# Nanobody design against a Chloroflexota maleylpyruvate isomerase domain protein

The target is a mycothiol-dependent maleylpyruvate isomerase metal-binding domain-containing protein from Chloroflexota.

Target sequence: MSDRNELIERLESTVDSGLGYFLGPGRSSDVKIGDWGVWEVLCHMVYWHQATVSGVEAVAAGAGPYLIDGETDEVNDRFIASMAGRSSDELAEEIRGLQSKLSSAVRQMSDPAATVFIRQSGASASALDRVEQITRHWQSHVDELASAG

Starting nanobody (VHH), numbered sequentially along the chain: EVQLVESGGGLVQPGGSLRLSCAASGRIDSNANKGWYRQAPGKGRELVAGISGRGGSTGYADSVKGRFTISRDNAKNTLYLQMNSLRPEDTAVYYCAFWEQGSRSAPPPNTVYWGQGTLVTVSS

Every structure and binding outcome described here comes from prediction, and none has been measured.

Mutant 1. R104Y, in CDR3, is predicted to be very harmful. The binder's Arg104 lies against Gln50, Phe79 and Met83 of the target and hydrogen-bonds to Gln50 and the Ser82 backbone, despite the like charge of the target's Arg86 nearby. With tyrosine, the complex cannot be placed reliably. In this setting, the loop may depend on arginine's flexible reach. The starting design remains the baseline.

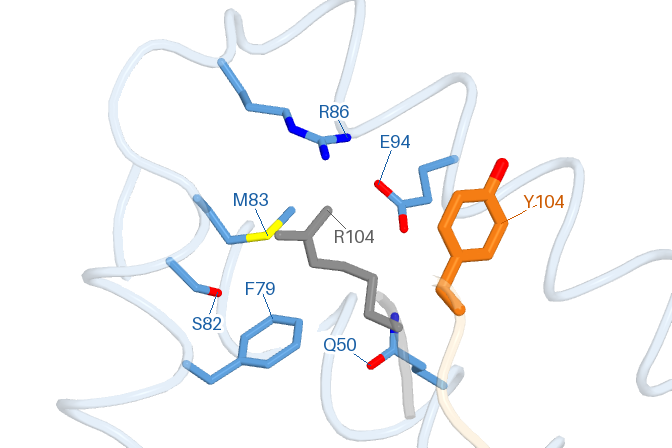
R104Y near target Gln50, Phe79, Ser82 and Met83, with the old side chain in gray, the new one in orange and target residues in blue. Each close-up shows one of several predicted models, with close polar atoms joined by dashes; the discussion ignores those that don't recur across predictions.

Mutant 2. With G56S, in CDR2, the modelled interface improves. The glycine only grazes the target's Asp69, whereas the serine hydrogen-bonds to that side chain and to the backbone of Ile68 and Gly70 in the same target loop. The binder's Gly55 gives up its bond to Asp69, but Gly53 gains one and Arg54 adds a salt bridge. A small hydroxyl appears to suit this exposed, polar stretch. The mutant becomes the baseline.

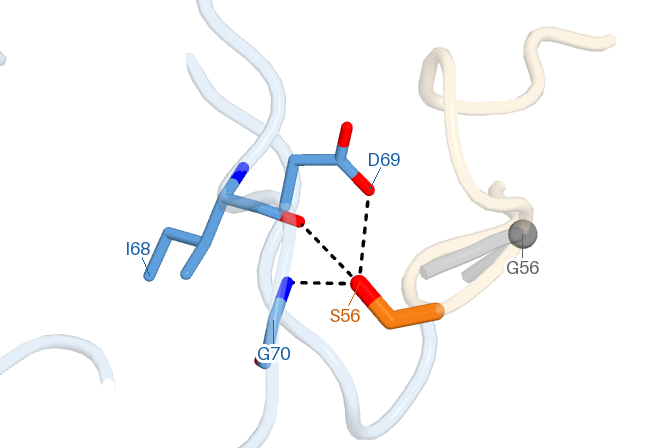
G56S beside target Ile68, Asp69 and Gly70.

Mutant 3. N110Y, in CDR3, is predicted to be harmless but no real help. The asparagine scarcely reaches Glu57 and Ala58 on a target helix, while the tyrosine rests against both and hydrogen-bonds to Glu57. The contacts do not explain the lack of benefit, and the substitution is not kept.

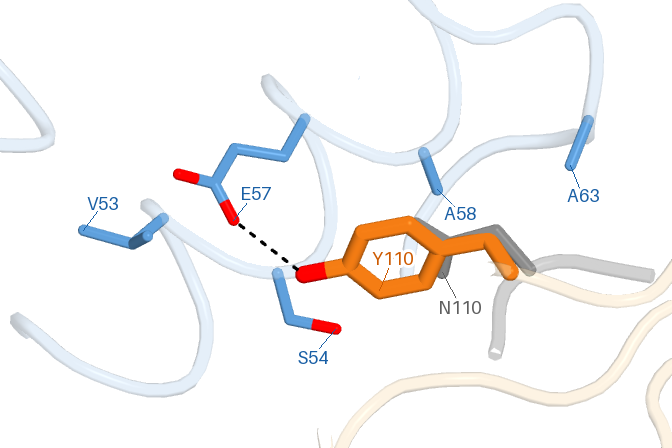
N110Y with target Ser54, Glu57 and Ala58.

Mutant 4. The CDR2 substitution S52G is computed to be strongly unfavorable. The binder's Ser52 sits against the target's Leu67 and Asp69 and hydrogen-bonds to the latter; glycine leaves both almost untouched. Bonds from the binder's Gly53 and Arg54 to Asp69 also disappear, as does the fit of Ser56 against the target's Gly70. The serine probably holds the whole CDR2 turn in register, and it stays.

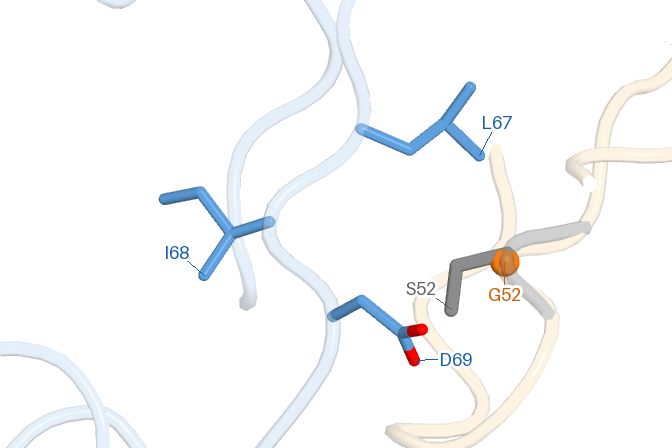
S52G next to target Leu67, Ile68 and Asp69.

Mutant 5. The modelled interface deteriorates sharply with S57F, also in CDR2. The baseline serine hydrogen-bonds to the backbone of the target's Ile68 and Gln120, linking two separate loops. The mutant yields no dependable complex, perhaps because a rigid ring with no hydrogen-bonding group fits poorly between backbone segments. It is discarded.

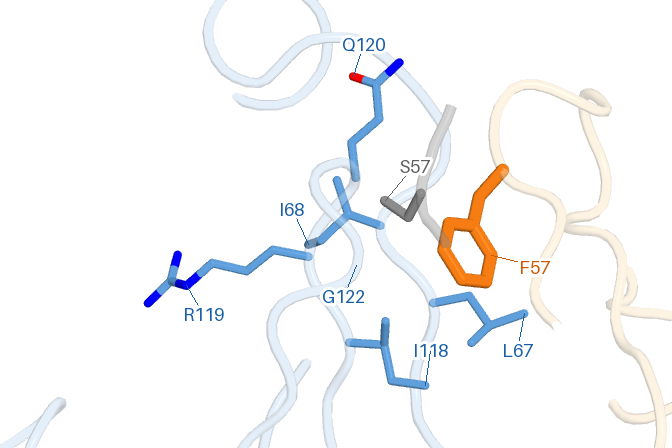
S57F among target Leu67, Ile68, Arg119 and Gln120.

Mutant 6. G53D, in CDR2, is computed to be roughly neutral. The binder's backbone bond to the target's Asp69 survives, although the new carboxylate sits near that like charge. A contact made through the main chain can apparently tolerate this side chain without profiting from it. The baseline keeps Gly53.

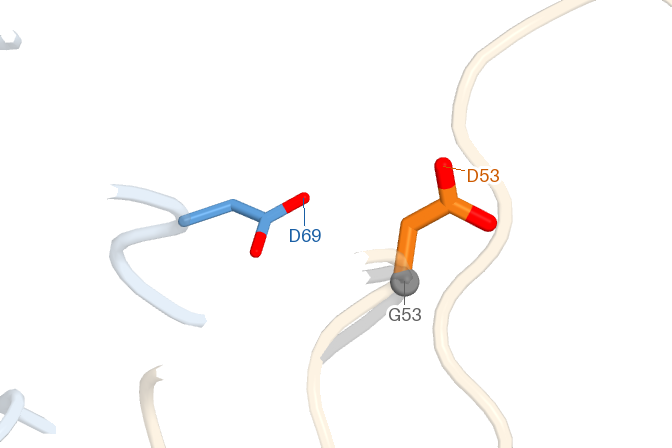
G53D beside target Asp69.

Mutant 7. Together, N33Y in CDR1 and T58L in CDR2 are predicted to be severely harmful. The binder's Asn33 rests on the target's Leu67, while Thr58 only skims Ile118, Arg119 and Gly122 in the target's strands. No credible binding arrangement emerges for the pair. A tyrosine could crowd Leu67, but the two effects cannot be separated, and neither substitution is kept.

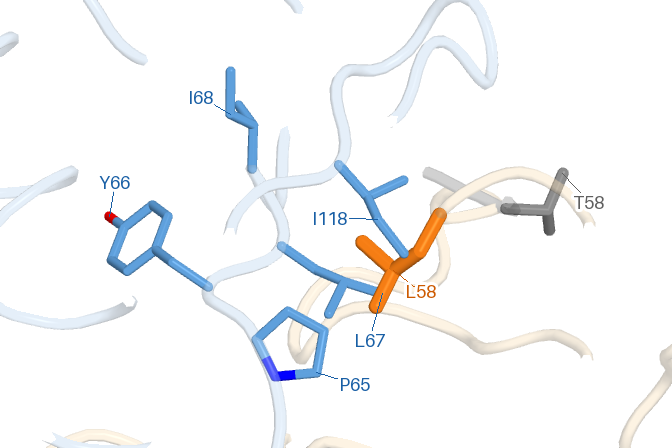
T58L with target Leu67, Ile68 and Ile118.

Mutant 8. The CDR3 pair S103L and N110Y is computed to be favorable. The binder's Ser103 has no lasting contact, whereas leucine nestles among the target's Tyr47, Gln50, Tyr66 and Phe79, and its backbone hydrogen-bonds to Gln50. Tyr110 again bonds to the target's Glu57 and covers Ala58, now reaching Ala61 too. Since N110Y alone changes little in mutant 3, the gain probably comes from leucine filling a largely aromatic patch, possibly with help from the tyrosine. Both substitutions enter the baseline.

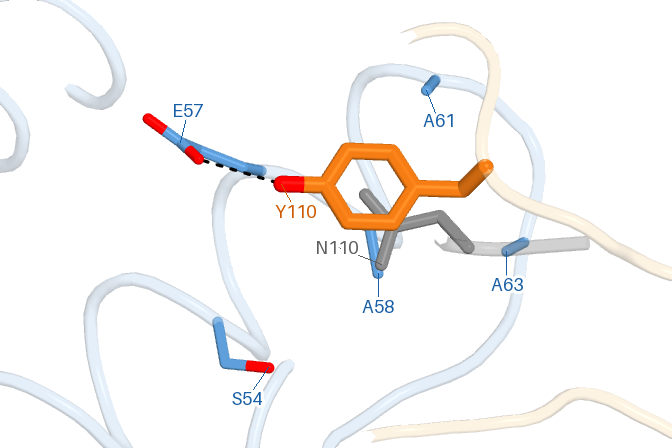
N110Y against target Glu57, Ala58 and Ala61.

Mutant 9. With R54P, G55L and S57D in CDR2 and Y110R in CDR3, the modelled interface deteriorates badly. In the baseline, the binder's Arg54 forms salt bridges with the target's Asp69 and Glu74, Gly55 lies at the edge of Asp69, Ser57 bonds to target backbone, and Tyr110 covers the helix. The mutant finds no trustworthy placement. Proline removes a positive charge and a backbone NH, and aspartate adds negative charge near an acidic loop, but no single cause can be assigned. All four are dropped.

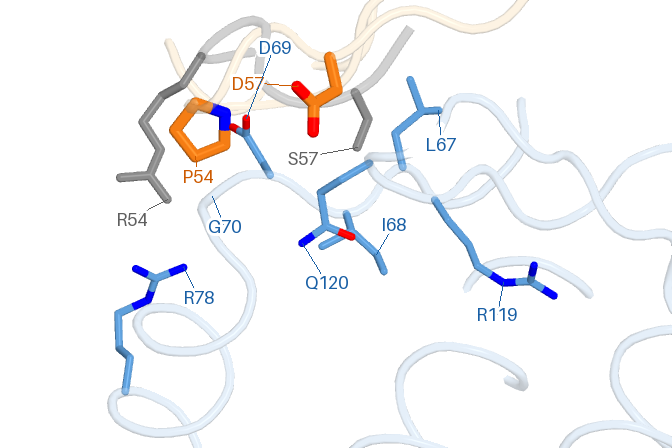
S57D and R54P near target Ile68, Asp69, Arg78 and Gln120.

Mutant 10. N33R in CDR1, combined with R54F, S56K and G59F in CDR2, is computed to be highly unfavorable. The binder's Asn33 by now bonds to the backbone of the target's Pro65, Arg54 and Ser56 both hold Asp69, and Gly59 just brushes Ile118 and Gly122. The mutant's position on the target is uncertain. Losing the polar grip on Asp69 and enlarging small residues are both plausible causes. The baseline stands.

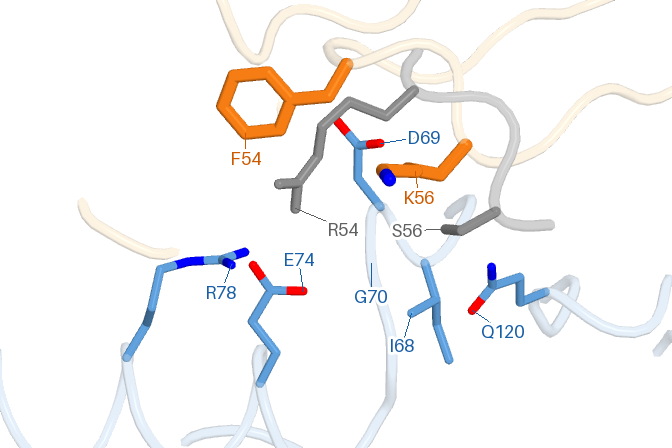
S56K and R54F around target Asp69, Gly70 and Glu74.

Mutant 11. W99S, in CDR3, is predicted to do great harm. The binder's Trp99 lies over the target's Gly64 and Pro65 and hydrogen-bonds to their backbone, and without it no convincing complex forms. A broad ring suits a flat glycine-proline surface, which serine is presumably too short to cover. The tryptophan is retained.

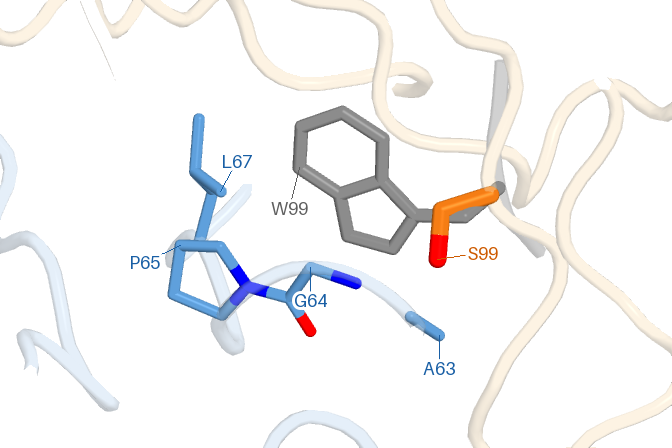
W99S beside target Ala63, Gly64 and Pro65.

Mutant 12. G50S, at the start of CDR2, leaves the modelled interface about as good as before. The glycine is barely within reach of the target's Leu67, and the serine makes only glancing contact with Leu67 and Ile118. There seems to be room for a hydroxyl, but these hydrophobic neighbors offer it no partner. It is not carried forward.

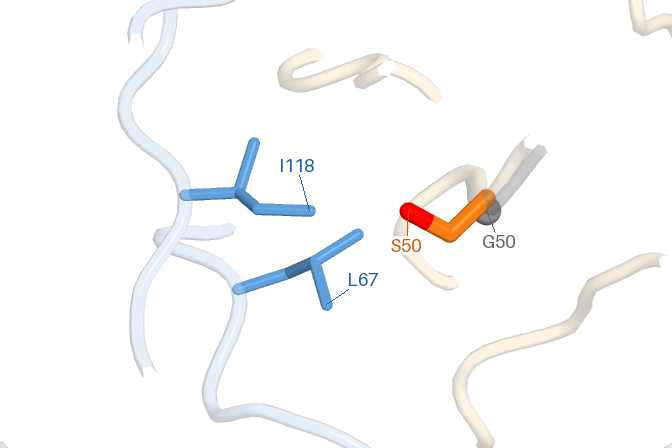
G50S near target Leu67 and Ile118.

Mutant 13. On its own, G55L in CDR2 is computed to be very unfavorable. Leucine makes more local contact than glycine, lying against the target's Asp69 and Gly70 and bonding to Asp69 through its backbone, and the binder's Ser57 gains a bond to Gly70. However, the binder's Asn33, Gly53 and Ser56 lose their bonds to the target's Pro65, Asp69 and Ile68, respectively. The turn may need glycine's flexibility to keep its neighbors aligned. Gly55 stays.

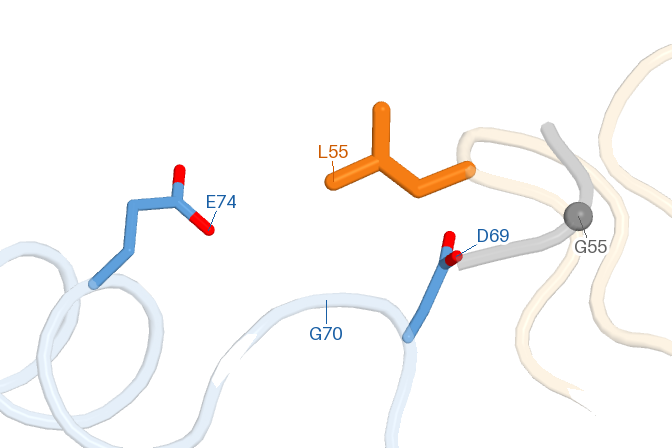
G55L with target Asp69, Gly70 and Glu74.

Mutant 14. Pairing S57E in CDR2 with Q101W in CDR3 is predicted to be very harmful. Besides the backbone bonds of the binder's Ser57, this replaces Gln101, which leans on the target's Tyr66 and hydrogen-bonds to the Leu67 backbone. The resulting complex is too uncertain to interpret. Either a carboxylate facing backbone carbonyls or a bulky indole beside Tyr66 could be responsible, and neither is kept.

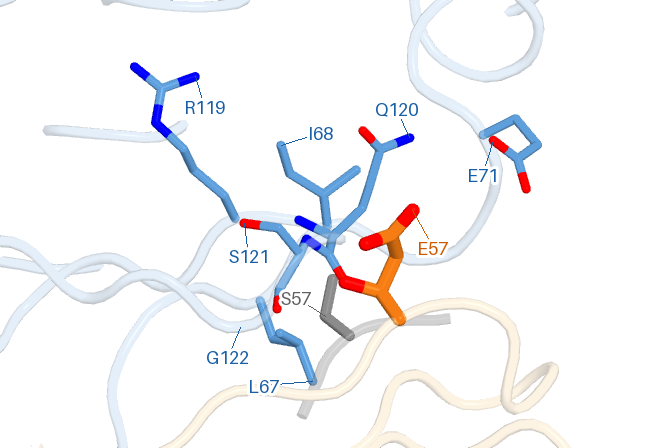
S57E among target Ile68, Glu71, Arg119 and Gln120.

Mutant 15. S105E and Y110F, both in CDR3, are predicted to be harmless overall, with no clear gain. The binder's Ser105 and Tyr110 each lose a hydrogen bond to the target's Glu57. The glutamate finds no steady partner, while the phenylalanine still covers Glu57 and Ala58. Elsewhere, the binder's Trp99 gains contact with the target's Leu67, and Leu103 loses its bond to Gln50. The bonds to Glu57 therefore look dispensable. The baseline is unchanged.

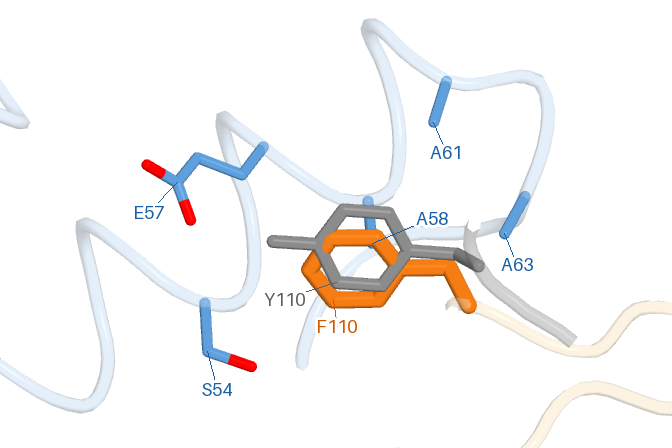
Y110F against target Glu57, Ala58 and Ala61.

Mutant 16. The modelled interface deteriorates greatly with G59D in CDR2. The binder's Gly59 has only faint contact with the target's Ile118 and Gly122, yet aspartate leaves the complex without a reliable arrangement. The old contacts alone do not explain this. There may be little room against the strands, which would also fit mutant 10, and burying a charge would be costly. The glycine remains.

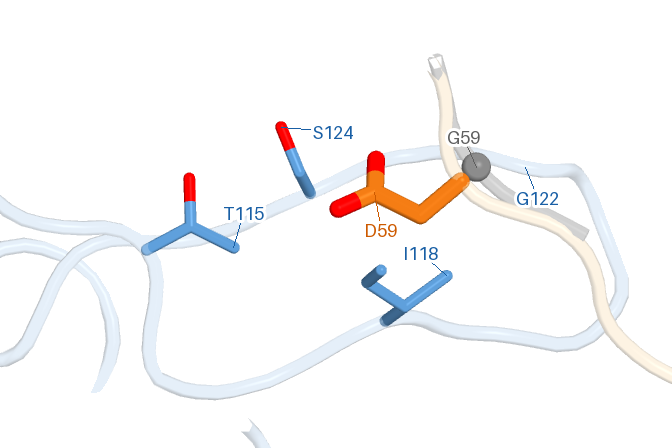
G59D facing target Thr115, Ile118, Gly122 and Ser124.

Mutant 17. N33W, in CDR1, is computed to be strongly unfavorable. The compact asparagine fits against the target's Leu67 and bonds to the Pro65 backbone, while tryptophan gives no believable docking. Mutants 7 and 10 also place large residues here, though alongside other changes, so a tight space is the likeliest reading. Asn33 is kept.

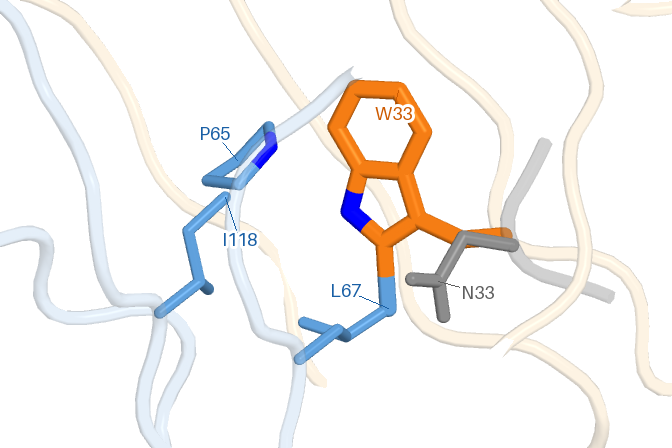
N33W next to target Pro65, Leu67 and Ile118.

Mutant 18. S57Q in CDR2, together with R104Y, A106P and V112A in CDR3, is predicted to be helpful. Gln57 trades the serine's bonds for one to the backbone of the target's Arg119 and lies against Leu67 and Ile118. Unlike the phenylalanine and acidic residues tried there, it is both neutral and able to donate hydrogen bonds. The binder's Arg104, which in this baseline pairs with the target's Glu94 near Arg86, gives way to a tyrosine that settles on Gln50, Val53, Glu57, Leu98 and Lys101, with a backbone bond to Ser54. Position 106 remains out of steady contact, and Ala112 touches the target's Ala63 as valine does.

Elsewhere, the binder's Leu47, Tyr60 and Trp114 gain contacts with the target's Thr115, Ser124 and Gly62, respectively, while the Arg54–Glu74 salt bridge and the Ser56–Ile68 bond are lost. R104Y alone is predicted to be very harmful in mutant 1, so its effect seems to depend on its surroundings, perhaps Leu103 or a loop stiffened by Pro106. No one substitution can take the credit, and all four are kept.

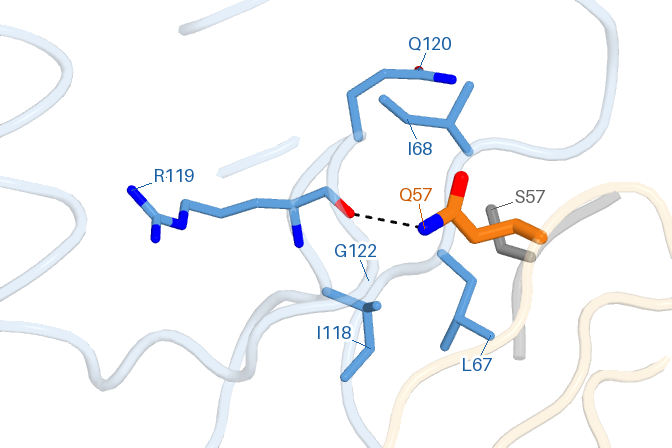
S57Q among target Leu67, Ile118, Arg119 and Gln120.

Mutant 18 is the best design overall, with a confidently modelled interface that is predicted to be far better than that of the start. It carries G56S, S57Q, S103L, R104Y, A106P, N110Y and V112A.

Final sequence: EVQLVESGGGLVQPGGSLRLSCAASGRIDSNANKGWYRQAPGKGRELVAGISGRGSQTGYADSVKGRFTISRDNAKNTLYLQMNSLRPEDTAVYYCAFWEQGLYSPPPPYTAYWGQGTLVTVSS

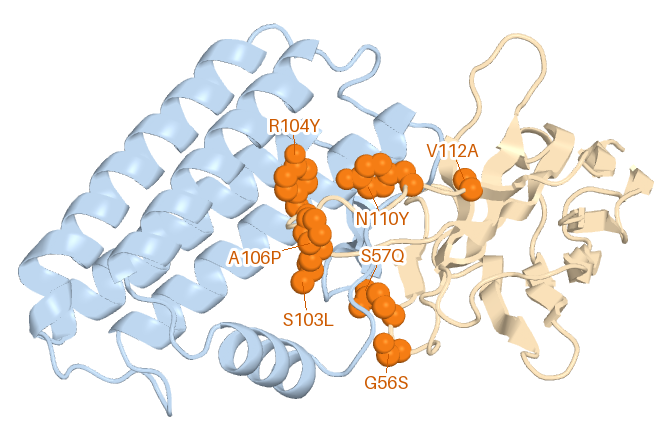
The whole final complex, with the target in pale blue, the binder in pale orange and side chains that differ from the start as orange spheres.

The predictions favor a binder that follows the target's loop from Gly62 to Gly70, bonding to its backbone and surrounding Asp69. On the binder, that means small hydroxyls at 52 and 56, a flexible glycine at 55, a compact Asn33 and a broad aromatic ring at 99. Arg54 and Gln101 add polar contacts, though neither is tested alone. Position 57 appears to want a neutral hydrogen-bond donor, serine or glutamine.

On the target's helices, the predictions favor hydrophobic cover from CDR3, most clearly Leu103 among the target's Tyr47, Tyr66 and Phe79. An aromatic ring at binder position 110 fits over Ala58 but gives little alone, and Tyr104 is favored only in the company of the later substitutions. They argue against bulk at binder positions 33 and 55, against phenylalanine at 57 or aspartate at 59, and against shrinking Ser52 or Trp99. Acidic residues at 57 are also suspect, although they appear only in combinations.